Mutating a minibinder against a DUF2730 family protein

The target was a DUF2730 family protein from Desulfovibrio.

Target sequence: MTLWEIFWKYGWAFALALQLLGLWVNWSLSRQFVTHAFFAAYSKGMDERFKQIELRQAEADNVHTQIATTLAALPTAKDMHRLEVGLTSIEGSVKASQAEVRGLASGVSRIERVVDILTESHIGGK

Starting binder: SEEEKEFEDELNKVMLSMEKIYLKSIKKVLEEMDKHDWSEENKKIAAKILLKHMERLEKDLNTQYADLENEDLKEMKKELQEMIDEVKKRI

All structures and outcomes here were computed, and none has been tested experimentally.

Step 1 introduced S25T and E32F into the binder's first helix, and the modelled interaction got weaker. S25 had hydrogen-bonded to target H64 and touched I90, while E32 lay against target L71. The mutant could not be placed reliably, so no contacts explained the loss. The starting design remained the template, the best design so far.

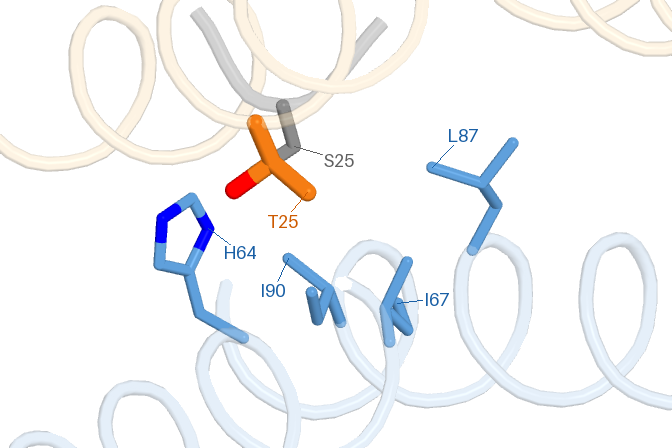
Binder S25T near target H64, I67, L87 and I90, with the old side chain gray, the new one orange and target residues blue. The close-ups each come from a single predicted structure, whose polar contacts are dashed; only those that persist from model to model count as bonds in the text.

Step 2 tried E8M and M15V, which made the modelled interaction much stronger. E8 had lacked a steady partner, whereas M8 reached target A105. The smaller V15 traded target Q98 and R102 for S97, keeping V101. The binder shifted, bringing its F7 against target M46 and its L11 against target F50. This new hydrophobic packing may explain the gain, though neither mutation could be credited alone. Both entered the template.

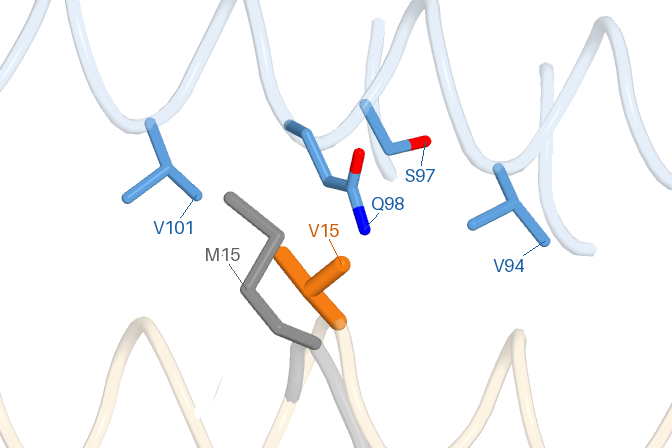
M15V near target V94, S97, Q98 and V101, with the old binder overlaid on the new pose.

With L11K and K24N in step 3, the binder became far less likely to bind, by the model. L11 had nestled among target F50, V101 and L104, but lysine met only A105 in a shifted pose. N24 lost the contact with target H64. A charge probably suited that greasy patch poorly, and the template was kept.

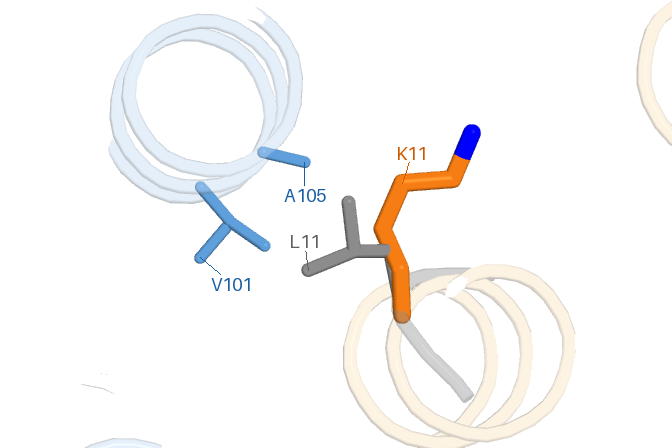
L11K near target V101 and A105, with the old binder overlaid on the new pose.

Step 4 paired F7S with E32D and greatly weakened the modelled interaction. F7 had bridged target M46 and V108, and E32 had touched target L71. Neither replacement held a steady contact, presumably being too short, and the pose moved. Both were discarded.

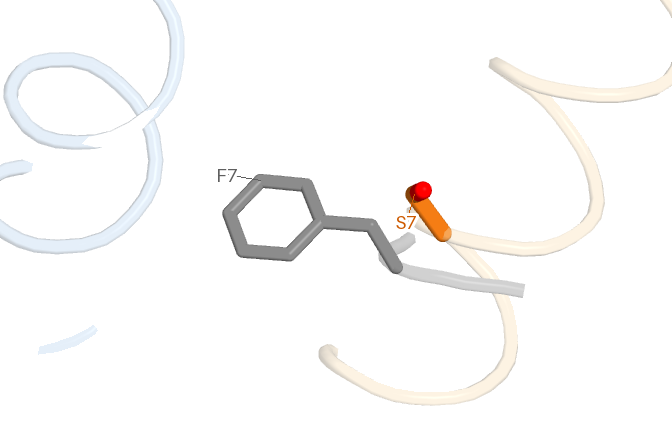
F7S, with the old binder overlaid on the new pose and no target residue close enough to draw.

In step 5, E4F and A46E left the modelled interaction much weaker. F4 kept the contact with target V108 and removed a like charge near target E112, which looked harmless. In the second helix, however, E46 pressed against target M80, which alanine had only grazed, and binder V29 and W38 lost target L71. A charge there may have disturbed the hydrophobic packing. The template stood.

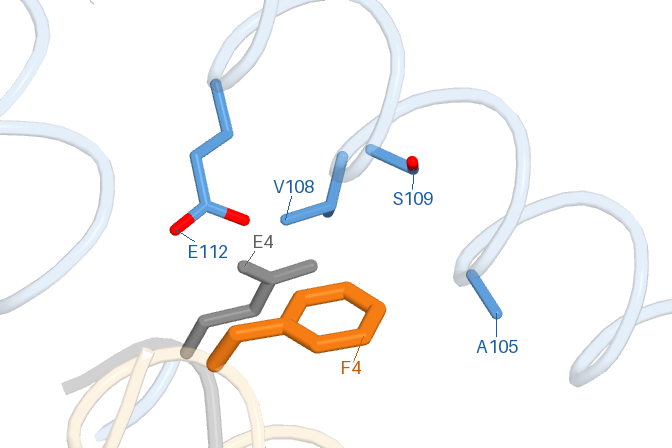
E4F near target A105, V108, S109 and E112.

Step 6 brought E3L and I21W, and predicted binding fell sharply. Position 3 had no steady contact in either form. I21 had rested on target A60 and D61, while tryptophan reached Q57, I90 and V94 instead. Its bulk plausibly forced the accompanying shift, in which binder M18 lost target R56 and Q57. Neither mutation was kept.

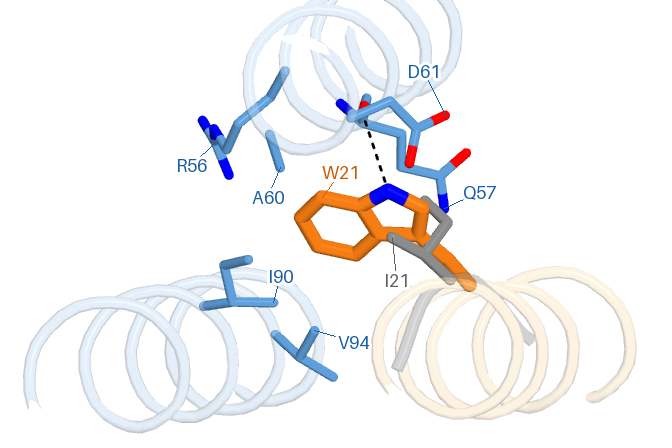
I21W near target R56, Q57, A60, D61, I90 and V94, with the old binder overlaid on the new pose.

E4Q and I26V, in step 7, left the modelled interaction about the same. Neutral Q4 retained target V108, touched E112 without repulsion and hydrogen-bonded to S109. V26 settled against target L87, which isoleucine had only brushed. These extra contacts brought no clear benefit, so the template was unchanged.

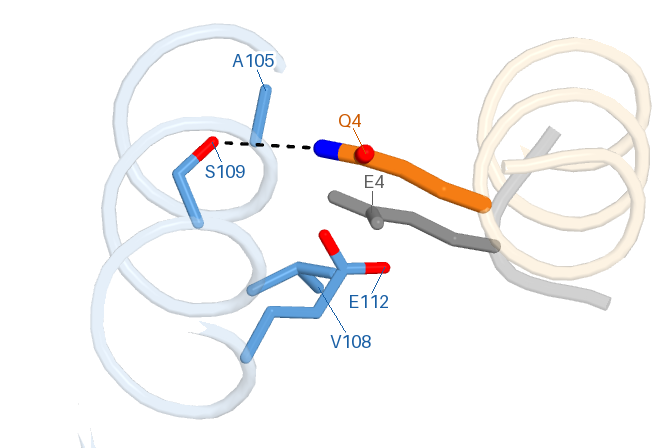
E4Q near target A105, V108, S109 and E112.

Step 8 tested K13I and E19D, giving a design much less likely to bind, by the model. Position 13 had no steady partner before or after. D19 kept the hydrogen bond to target Q98 but lost V94, and the binder slid, separating its F7 and L11 from target M46 and F50. The shorter acid may have pulled the helix out of place. The pair was dropped.

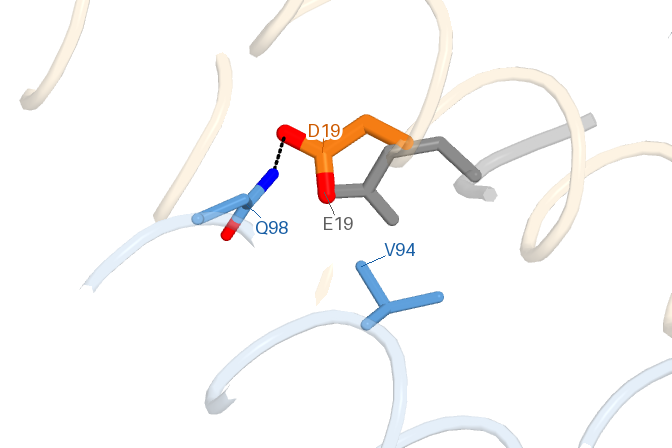
E19D near target V94 and Q98.

After S1E and V15S in step 9, the modelled interaction was weaker. Residue 1 only skimmed target E112 either way. V15 had sat against target S97 and V101, whereas serine merely grazed Q98 and V101, suggesting that it offered too little nonpolar surface. The template stayed.

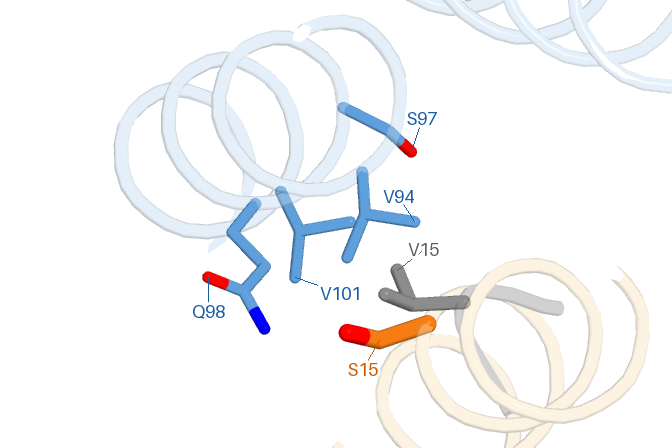
V15S near target V94, S97, Q98 and V101.

Step 10 combined V14L with S25T, and the modelled interaction got stronger. Binder position 14 exchanged target F14 for I53. T25 preserved serine's hydrogen bond to target H64 and, with its extra methyl group, also contacted I67, L87 and I90. Binder Y22 gained target L87 too. Both mutations joined the template. S25T had fared differently in step 1, but with another partner and template.

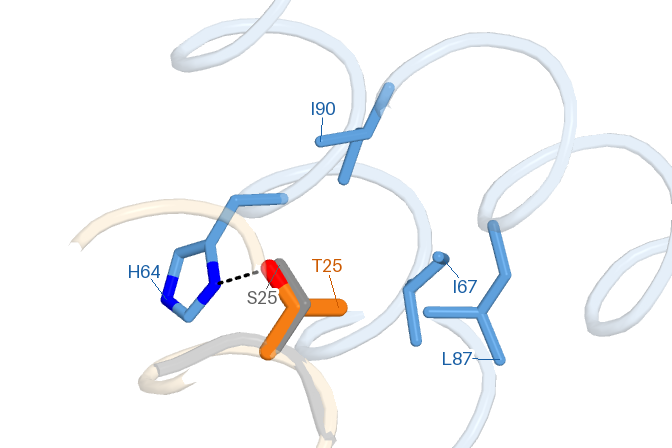
S25T near target H64, I67, L87 and I90.

Step 11 made T25V and E32F, and the modelled interaction weakened greatly. Valine resembles threonine in shape but lacks its hydroxyl, so the hydrogen bond to target H64 vanished, as did contact with I90. F32 spread from target L71 onto A68 and A72. The lost bond was a plausible cause, but E32F had now appeared in two weaker designs and could share the blame. Neither was retained.

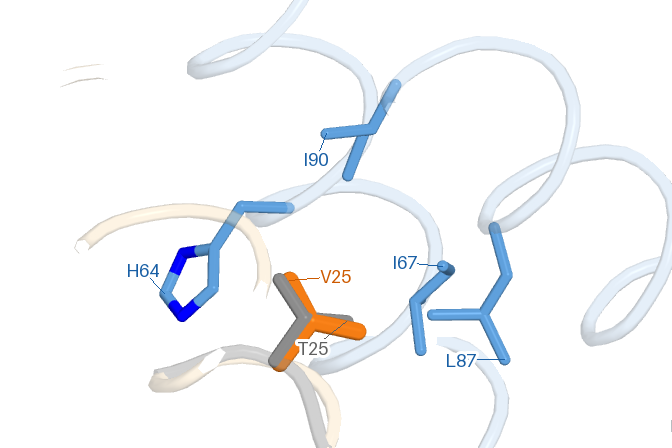
T25V near target H64, I67, L87 and I90, with the old binder overlaid on the new pose.

The second-helix mutations D60G and Q64E of step 12 made little difference to predicted binding. Glycine gave up a salt bridge to target K95, while E64 stayed against target Q98 and formed one with R102. The two effects may have cancelled, and the template was left alone.

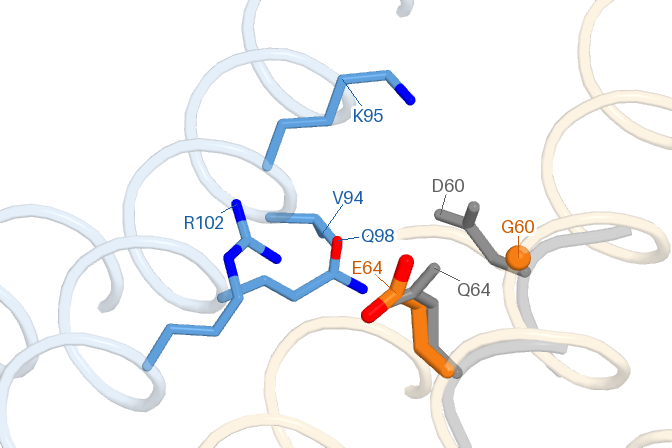
Q64E and D60G near target V94, K95, Q98 and R102.

In step 13, L14D and Y22F made the design less likely to bind, by the model. F22 kept all of tyrosine's partners, target L87, I90 and E91. D14, however, scarcely reached target I53, where leucine had packed. An acid beside that nonpolar residue seemed the likelier cause, and both were set aside.

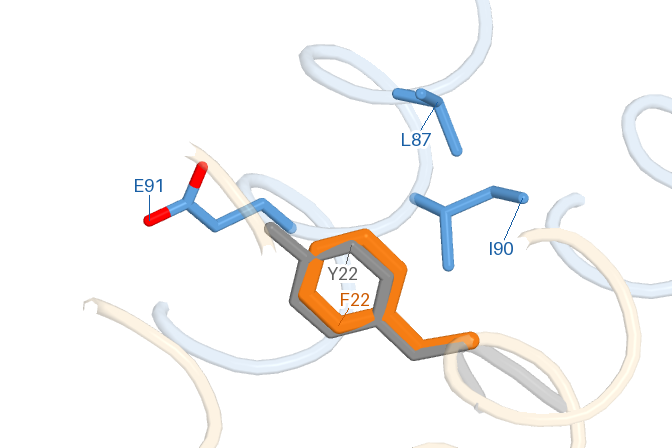
Y22F near target L87, I90 and E91.

Step 14, with N42S and M83L, weakened the modelled interaction. N42 had hydrogen-bonded to the backbone of target P75, in a loop, and touched M80. Serine was apparently too short to do either well. Binder position 83, in the third helix, had no steady target contact in either form. The template held.

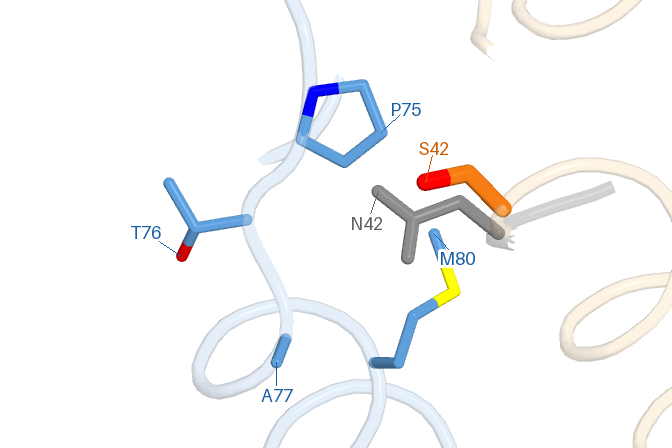
N42S near target P75, T76, A77 and M80.

E19F and Y22I followed in step 15, and the modelled interaction got weaker. F19 still touched target V94 but could not hydrogen-bond to Q98. I22 kept target I90 and gained V94, but lost L87 and E91. New polar contacts elsewhere, including a salt bridge from binder K24 to target D61, apparently did not compensate. Neither mutation went forward.

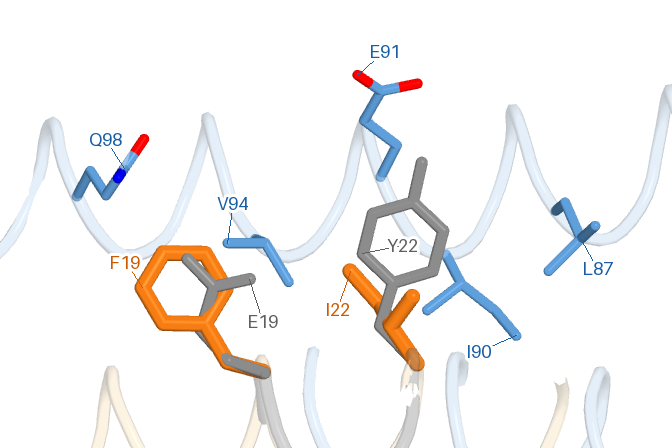
Y22I and E19F near target L87, I90, E91, V94 and Q98.

Step 16 introduced Y22T and V29I, lowering the predicted likelihood of binding. I29 added target I67 and L87 to valine's L71 and L83. T22, though, made only glancing contacts where the ring had lain, and binder D60 lost its salt bridge to target K95. As in step 15, removing the ring may have been costly. The template was kept.

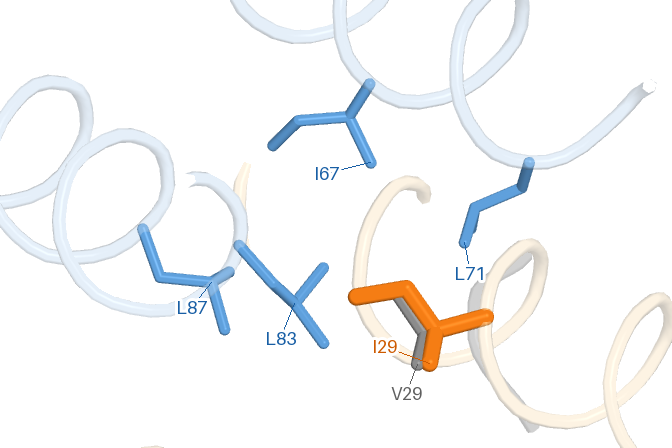
V29I near target I67, L71, L83 and L87.

With L14M and D37S in step 17, the modelled interaction was essentially unchanged. M14 kept target I53 and added F50, suggesting that either hydrophobic side chain could serve. Binder loop position 37 only brushed target L74 in both forms. Neither mutation was adopted.

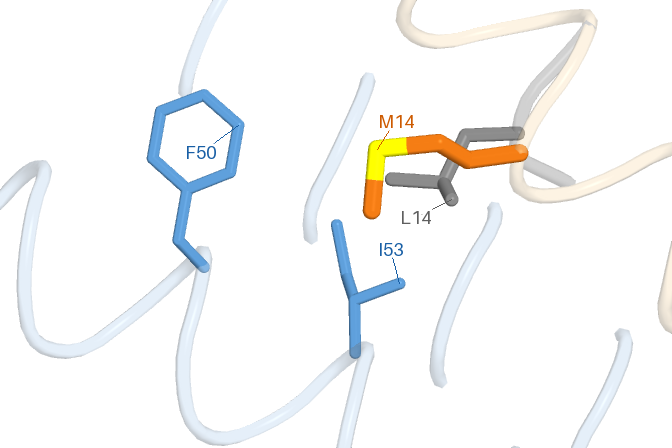
L14M near target F50 and I53.

The best design was the template from step 10, carrying E8M, V14L, M15V and S25T. By the model, it was far more likely to bind than the starting design.

Final binder: SEEEKEFMDELNKLVLSMEKIYLKTIKKVLEEMDKHDWSEENKKIAAKILLKHMERLEKDLNTQYADLENEDLKEMKKELQEMIDEVKKRI

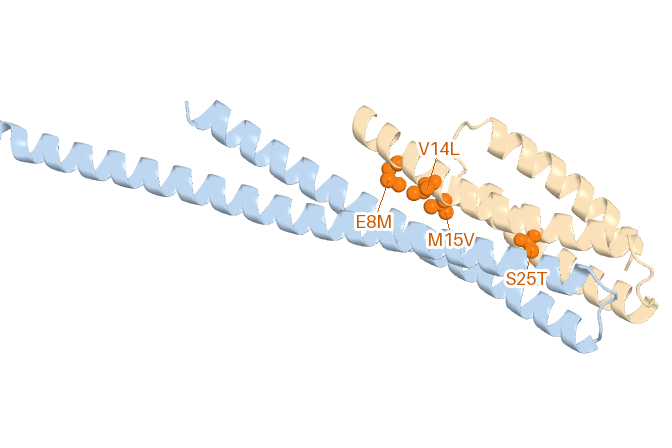
The final complex, with the target pale blue, the binder pale orange and the side chains that differ from the start as orange spheres.

The predictions favor a long hydrophobic face on the binder's first helix, although paired mutations leave each position's share uncertain. Binder F7, M8, L11 and V15 covered the target patch around M46, F50, V101, L104, A105 and V108, and leucine or methionine at 14 met target I53. Further along, the predictions favor an aromatic ring at binder 22 against target L87 and I90, and threonine at 25, which combined packing with a hydrogen bond to target H64.

Among polar binder residues, they favor E19 for target Q98, N42 for the target P75 backbone, and E32 beside target L71. The binder's second helix also supplied salt bridges from K52 and R56 to target E84 and E91, though these were never varied. The changes to avoid, by the model, are charged or small polar residues at binder 7, 11, 14 and 15, tryptophan at 21, and probably an acid at 46. Extra contacts alone did not reliably strengthen the modelled interaction.